The surface we are looking at belongs to a DUF3301 domain-containing protein from Gammaproteobacteria. It takes in one face of a helix, the loop that follows it, and a strand and tail near the C-terminus. Our binder is an antibody Fv.

The target sequence is: MNEVLLFSLTIAIIAYWWYGTQCRETAIIEAKRLCGLDGLQFLDQTVELTKQWPSRNKHGSVCYCRSYTFEFTTTGEQRYQGRILIISGKIVKSDLDVYRIEY

The starting antibody is: VH: EVQLVQSGGGLVKPGGSLRLSCAASGITFSKYYLSWVRQAPGKGLEWVSVISYKGATHYADSVKGRFTISRDNSKNTLYLQMNSLRAEDTAVYYCARSKGEYFSGSGLDYWGQGTLVTVSS VL: DIQMTQSPSSLSASVGDRVTITCRASQSILNYLNWYQQKPGKAPKLLIYAADELESGVPSRFSGSGSETEFTLTISSLHPDDFATYYCQQYVNSPSLTFGQGTKVEIK

Structures and outcomes alike are computed here, so each verdict reflects a predicted interface and never a measured affinity. Numbering runs sequentially along each chain, without an antibody numbering scheme. Antibody residues carry the label VH or VL, and unlabelled residues are the target's. Each variant is built on, and compared with, the best design so far, which we call the template. The starting antibody has no reliably modelled position on the target.

We begin with VH Y33H in CDR-H1, and the modelled interface improves. The antibody now settles into a defined pose, with VH His33 against Leu37 in the loop after the helix. Histidine's smaller, polar ring may fit this spot more easily than tyrosine's. This variant becomes the template.

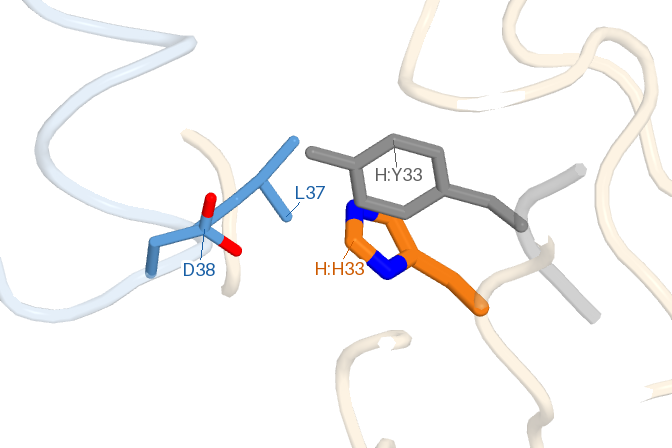
VH Y33H beside Leu37 and Asp38, with the old side chain gray, the new one orange and target residues blue, as in all the close-ups. Each close-up shows one of several predicted models, with close polar atoms joined by dashes; only those that persist from model to model count as bonds in the text.

Next come VL N31K, E53L and Y91F together, and predicted binding is greatly reduced. In the template, VL Asn31 has no consistent partner, VL Glu53 grazes Lys90, and VL Tyr91 rests on Arg33. The variant's pose is uncertain. Adding positive charge and removing negative charge near a basic patch could be costly, but we cannot separate the three effects.

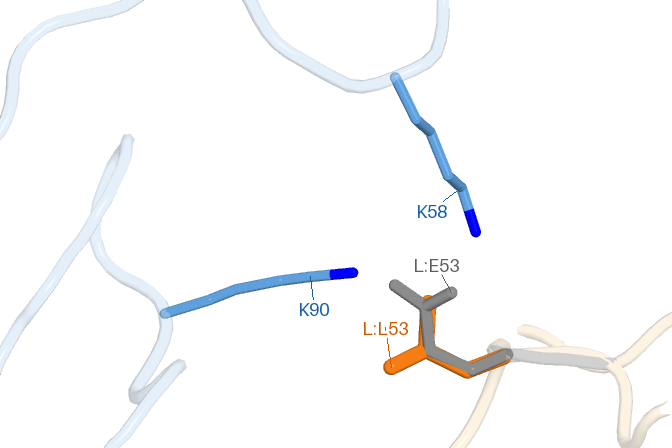
VL E53L with Lys58 and Lys90, the variant overlaid on the template's pose.

With VH H33F alone, predicted affinity decreases sharply. The histidine's contact with Leu37 gives way to an unsettled complex. Phenylalanine and tyrosine both fare worse than histidine here, suggesting that a six-membered ring is too bulky or that the imidazole's polarity matters.

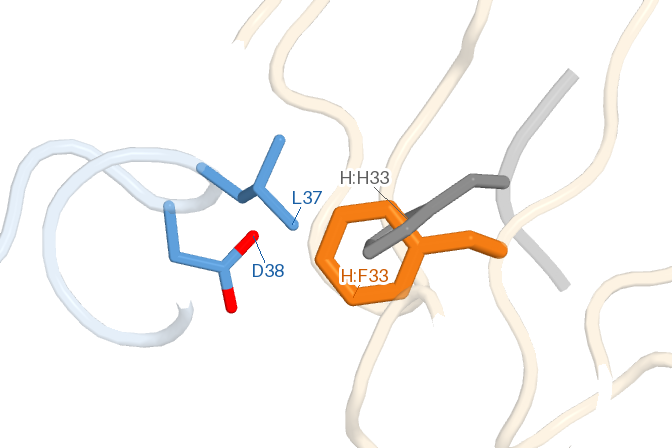
VH H33F next to Leu37 and Asp38.

VL Y91F, now by itself in CDR-L3, ranks worse. The tyrosine lies against Arg33, and removing just its hydroxyl leaves the docking uncertain. A polar group may be useful here, although the contacts show no hydrogen bond that would explain the loss.

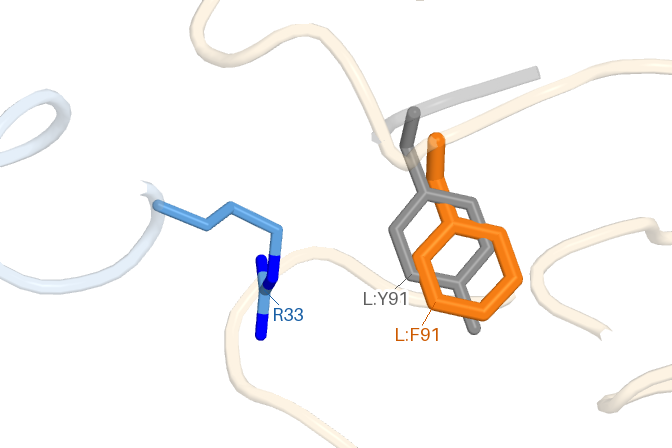
VL Y91F next to Arg33.

The combination of VH S52L, VL L30I and VL S94L scores far below the template. Originally, VH Ser52 brushes Leu37 and Asp38, VL Leu30 meets Ile29, and VL Ser94 fits against Arg33 and Leu37. No dependable pose remains. Two leucines in place of small serines may crowd the target's loop, though the reshaped side chain at VL 30 could also contribute.

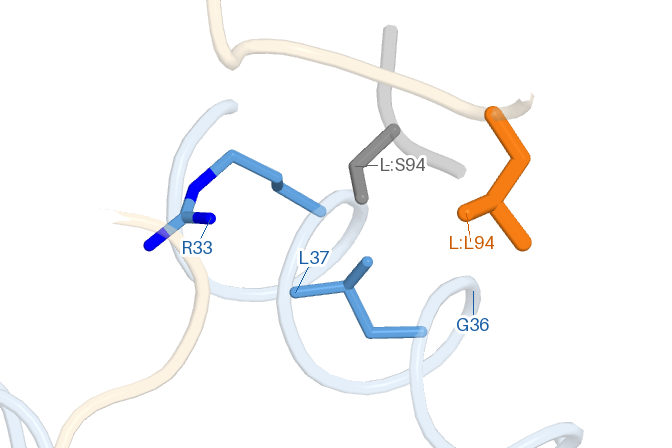
VL S94L with Arg33, Gly36 and Leu37.

When we pair VL L30N with VL D52Y, the modelled interface deteriorates. VL Leu30 supplies a hydrophobic contact with Ile29, and VL Asp52 a salt bridge with Lys90. Asparagine is a poor substitute for the first and tyrosine cannot make the second, so either could explain why the pose becomes doubtful.

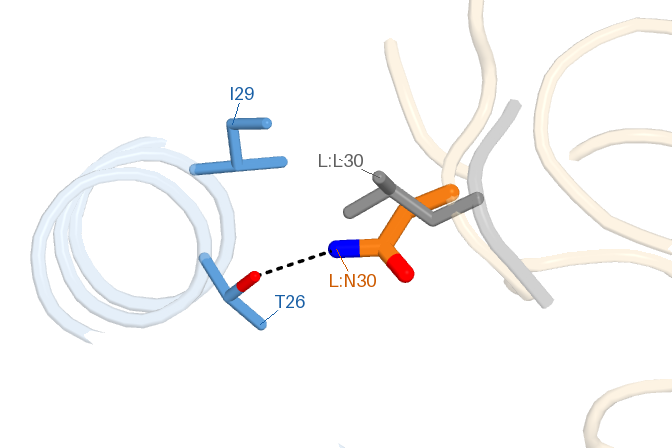
VL L30N near Thr26 and Ile29.

VH A56E with VL V92W ranks far worse. In the template, VH Ala56 sits against Asp38, while VL Val92 just reaches Ile29 and Arg33. The variant cannot be placed reliably. Glutamate may be repelled by Asp38, and tryptophan may be too large for the space beside the helix.

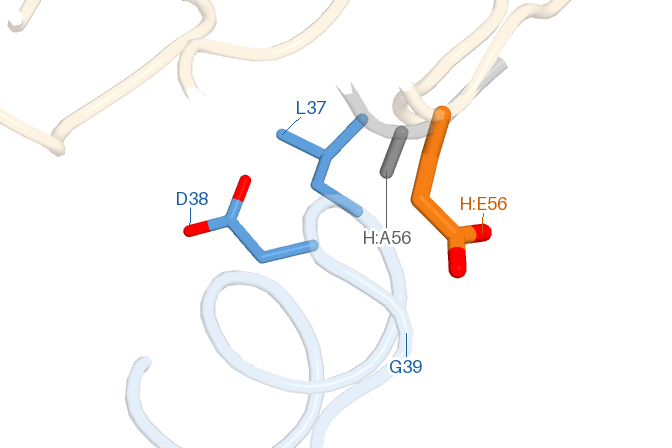
VH A56E with Leu37, Asp38 and Gly39.

For VL L30N, Y32D and P95N together, predicted affinity decreases steeply. Besides giving up the leucine on Ile29, this variant removes VL Tyr32, which hydrogen-bonds to Glu30 and lies against Arg33, and VL Pro95, which skims Gly36 and Leu37. The pose is unresolved. Aspartate near Glu30 is a plausible liability, but only one of several.

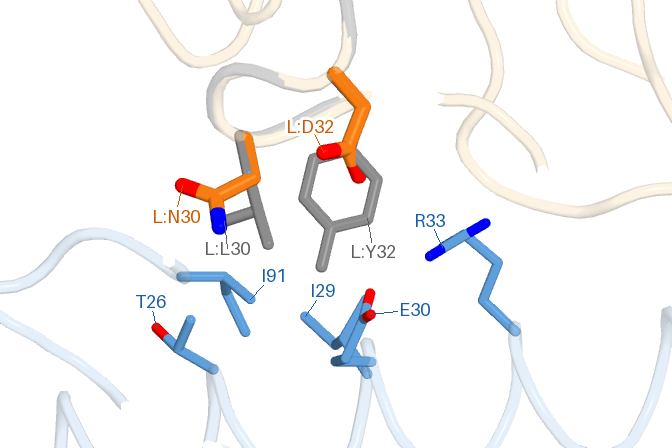
VL Y32D and L30N with Thr26, Ile29, Glu30, Arg33 and Ile91, the variant overlaid on the template's pose.

Now take VH S52G with VL P95Q: predicted binding is improved. VH Gly52 gives up the serine's faint contacts with Leu37 and Asp38, and VL Gln95 only grazes Gly36, where proline also reached Leu37. VL Ser94 stops packing against Arg33, too. These contacts do not explain the gain, although both substitutions could give their loops more freedom to adjust. Both enter the template.

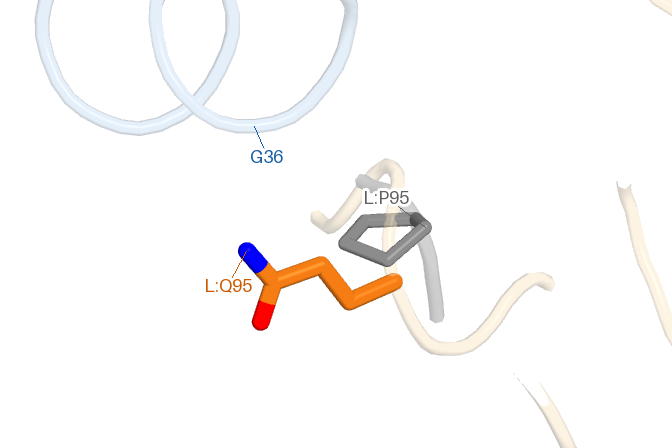
VL P95Q beside Gly36, with the earlier binder overlaid on the new pose.

VH F103L, VL Y32V and VL S94G together rank far worse. In the template, VH Phe103 of CDR-H3 rests on Leu96, and VL Tyr32 hydrogen-bonds to Glu30 and Arg33. VL Ser94 touches Leu37 and hydrogen-bonds to the backbone of Arg33 and Leu37. Shrinking all three side chains probably removes too much support, and the antibody no longer docks convincingly.

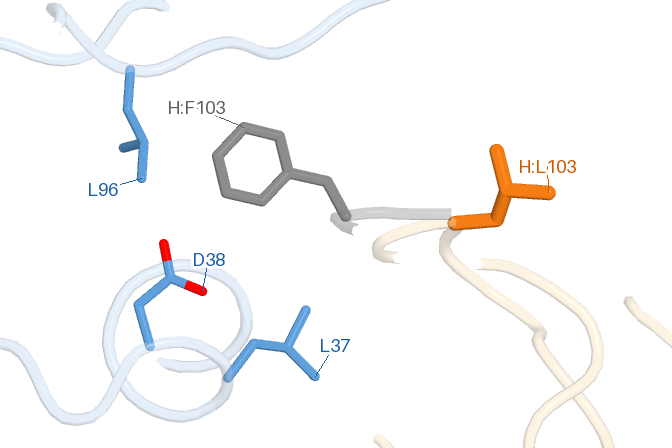
VH F103L with Leu37, Asp38 and Leu96, the variant overlaid on the template's pose.

With VH K54R, VH G105T and VL Y91D, predicted binding is essentially unchanged. VH Arg54 trades the lysine's contact with Tyr99 for one with Ile101 and a hydrogen bond to the Asp38 backbone. VH Thr105 lightly touches Leu37 as well as Arg33, and VL Val92 gains packing on Arg33. VL Asp91 grazes Arg33, as the tyrosine does in this template, so a ring is dispensable there in this company. We keep the template.

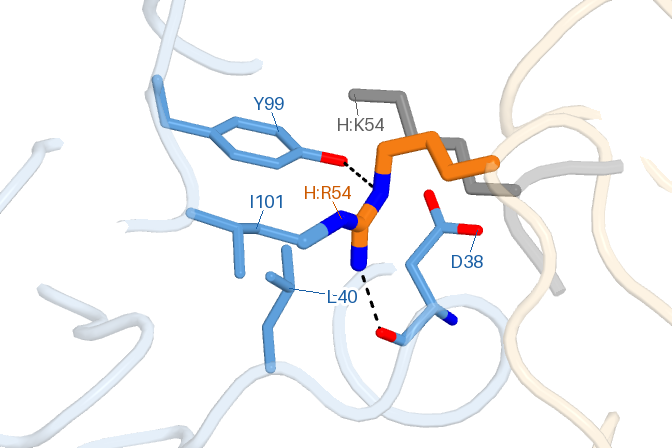
VH K54R with Asp38, Leu40, Tyr99 and Ile101.

The single substitution VL L30E, in CDR-L1, scores far below the template. The leucine covers Thr26 and Ile29 on the helix, whereas glutamate leaves no clear pose. Putting a charge on this largely nonpolar patch probably costs both packing and hydration.

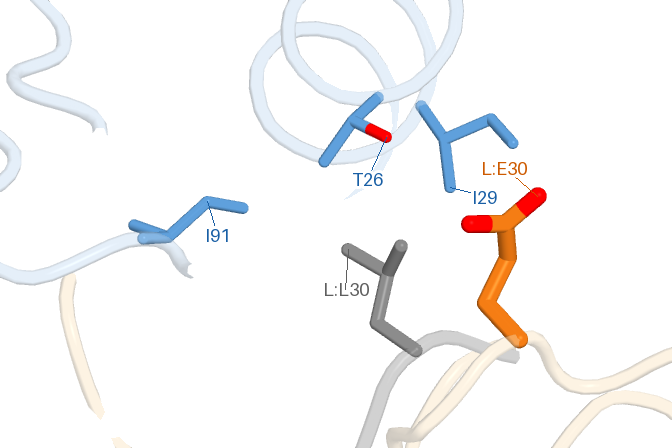
VL L30E with Thr26, Ile29 and Ile91.

On combining VH Y53W, VH K54R and VL Y91L, the modelled interface deteriorates markedly. The template has VH Tyr53 on Asp38, VH Lys54 on Tyr99 and VL Tyr91 at the edge of Arg33, while the variant's placement is uncertain. Since the arginine was tolerated in another combination, suspicion falls more on the bulky tryptophan or the loss of polarity at VL 91.

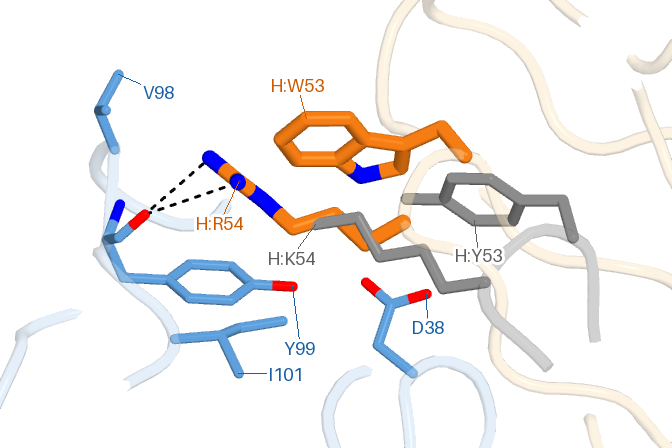
VH K54R and Y53W with Asp38, Val98, Tyr99 and Ile101.

VH F103Y, accompanied by VL N31T and S96A, ranks better. Where phenylalanine meets only Leu96, VH Tyr103 also reaches Leu34 and Asp95, spanning helix and strand. Neither VL position has a persistent contact before or after. The tyrosine is therefore the likeliest contributor, although it is not tested alone, and we carry all three forward.

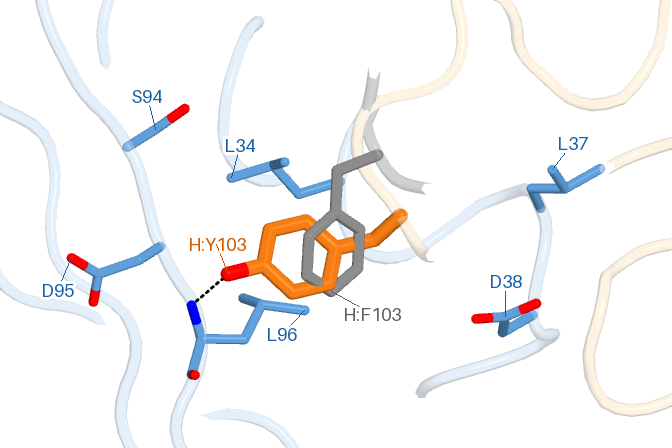
VH F103Y with Leu34, Leu37, Asp38, Ser94, Asp95 and Leu96.

Adding VH Y102E, VL N93D and VL S94T, we find that predicted affinity increases. VL Thr94 keeps the serine's packing and backbone hydrogen bond at Leu37, but loses the bond to Arg33. The other two positions make no lasting contact in either form, and VH Lys54 and VH Ala56 let go of Tyr99 and Asp38, respectively. The contacts offer no clear reason for the gain. This is our new template.

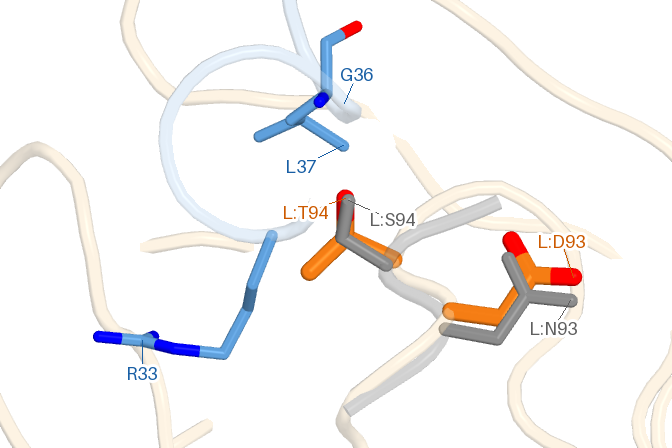
VL S94T and N93D with Arg33, Gly36 and Leu37.

VH Y53S with VH G105I scores above the template. By now VH 53 has no regular partner, as tyrosine or as serine, but VH Ile105 packs against Leu37 where glycine offered nothing. VH Lys54 also finds Ile101, and VH Ala56 returns to Asp38. Fuller hydrophobic cover of Leu37 is a reasonable explanation, though the serine may help the neighbouring residues settle. Both substitutions stay.

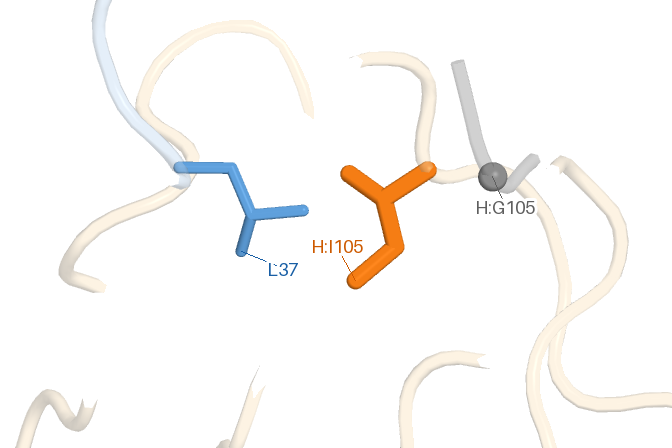
VH G105I next to Leu37.

With VL Y32K alone, predicted binding is strongly reduced. The tyrosine both packs against and hydrogen-bonds to Glu30 and Arg33, and without it the pose becomes unreliable. Lysine could in principle pair with Glu30, but it lacks the flat ring and brings positive charge close to Arg33. Lost ring packing would also fit the earlier combinations containing aspartate or valine here.

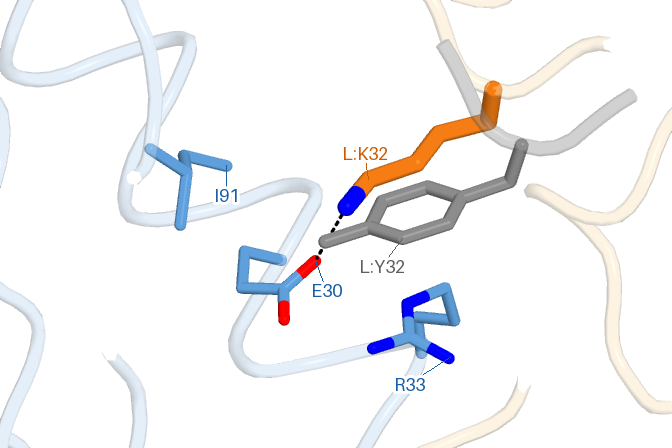
VL Y32K with Glu30, Arg33 and Ile91.

VH K54R with VH S104D ranks about level with the template. VH Arg54 retains the contact with Ile101, adds a salt bridge to Asp38, and both hydrogen-bonds to and leans on Tyr99. VH Asp104 swaps the serine's light touch on Leu34 for a salt bridge with Arg33. The cost of taking these charges out of water may offset the new bonds, and neither substitution is kept.

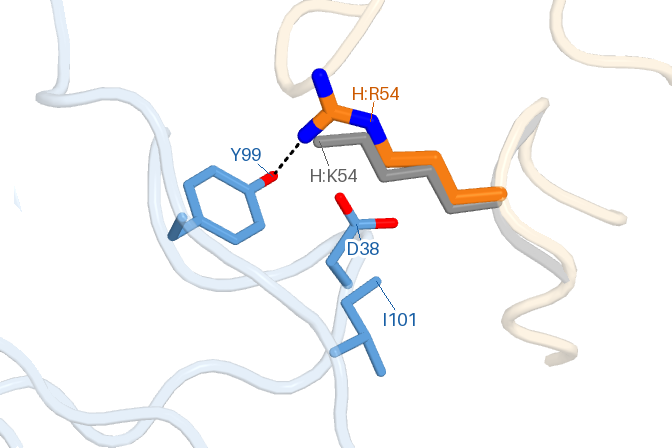
VH K54R with Asp38, Tyr99 and Ile101.

The best design overall is thus the template reached with VH Y53S and G105I. It ranks far better than the starting antibody, and its interface is predicted with confidence. It carries Y33H, S52G, Y53S, Y102E, F103Y and G105I in VH, and N31T, N93D, S94T, P95Q and S96A in VL.

Its sequence is: VH: EVQLVQSGGGLVKPGGSLRLSCAASGITFSKYHLSWVRQAPGKGLEWVSVIGSKGATHYADSVKGRFTISRDNSKNTLYLQMNSLRAEDTAVYYCARSKGEEYSISGLDYWGQGTLVTVSS VL: DIQMTQSPSSLSASVGDRVTITCRASQSILTYLNWYQQKPGKAPKLLIYAADELESGVPSRFSGSGSETEFTLTISSLHPDDFATYYCQQYVDTQALTFGQGTKVEIK

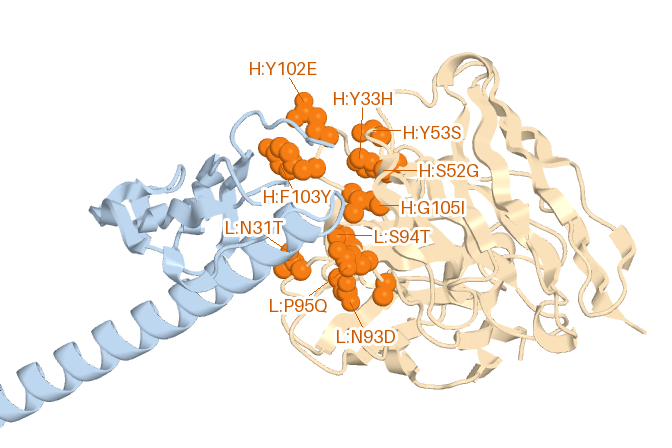
The whole final complex, with the target pale blue, the binder pale orange and side chains that differ from the start as orange spheres.

So what does this target want? The predictions favor a binder that surrounds Leu37. VH His33, Val50, His58 and Ile105 pack around it together with VL Thr94, while VH His58 and VL Thr94 hydrogen-bond to its backbone and VL Gln95 to that of Gly36. That suggests compact side chains for packing, with polar groups placed to meet the loop's main chain.

Along the helix, they favor a hydrophobic leucine at VL 30 over Thr26 and Ile29, and a tyrosine at VL 32 that offers both ring and hydroxyl to Glu30 and Arg33, with VL Val92 alongside. Toward the strand, they favor an aromatic residue at VH 103, where tyrosine covers Leu34, Asp95 and Leu96 and hydrogen-bonds to the Leu96 backbone. Small VH Ala56 lies against Asp38, and VH Lys54 reaches Ile101.

The clearest things to avoid, each tested alone, are phenylalanine or tyrosine at VH 33, glutamate at VL 30, lysine at VL 32 and phenylalanine at VL 91. Bulky replacements at VH 52 and 53 or VL 92 and 94 also look unfavorable, though we see them only in combinations. Extra salt bridges to Arg33 and Asp38 bring no net predicted gain, so the models favor preserving the close fit around the helix and loop over adding charge pairs.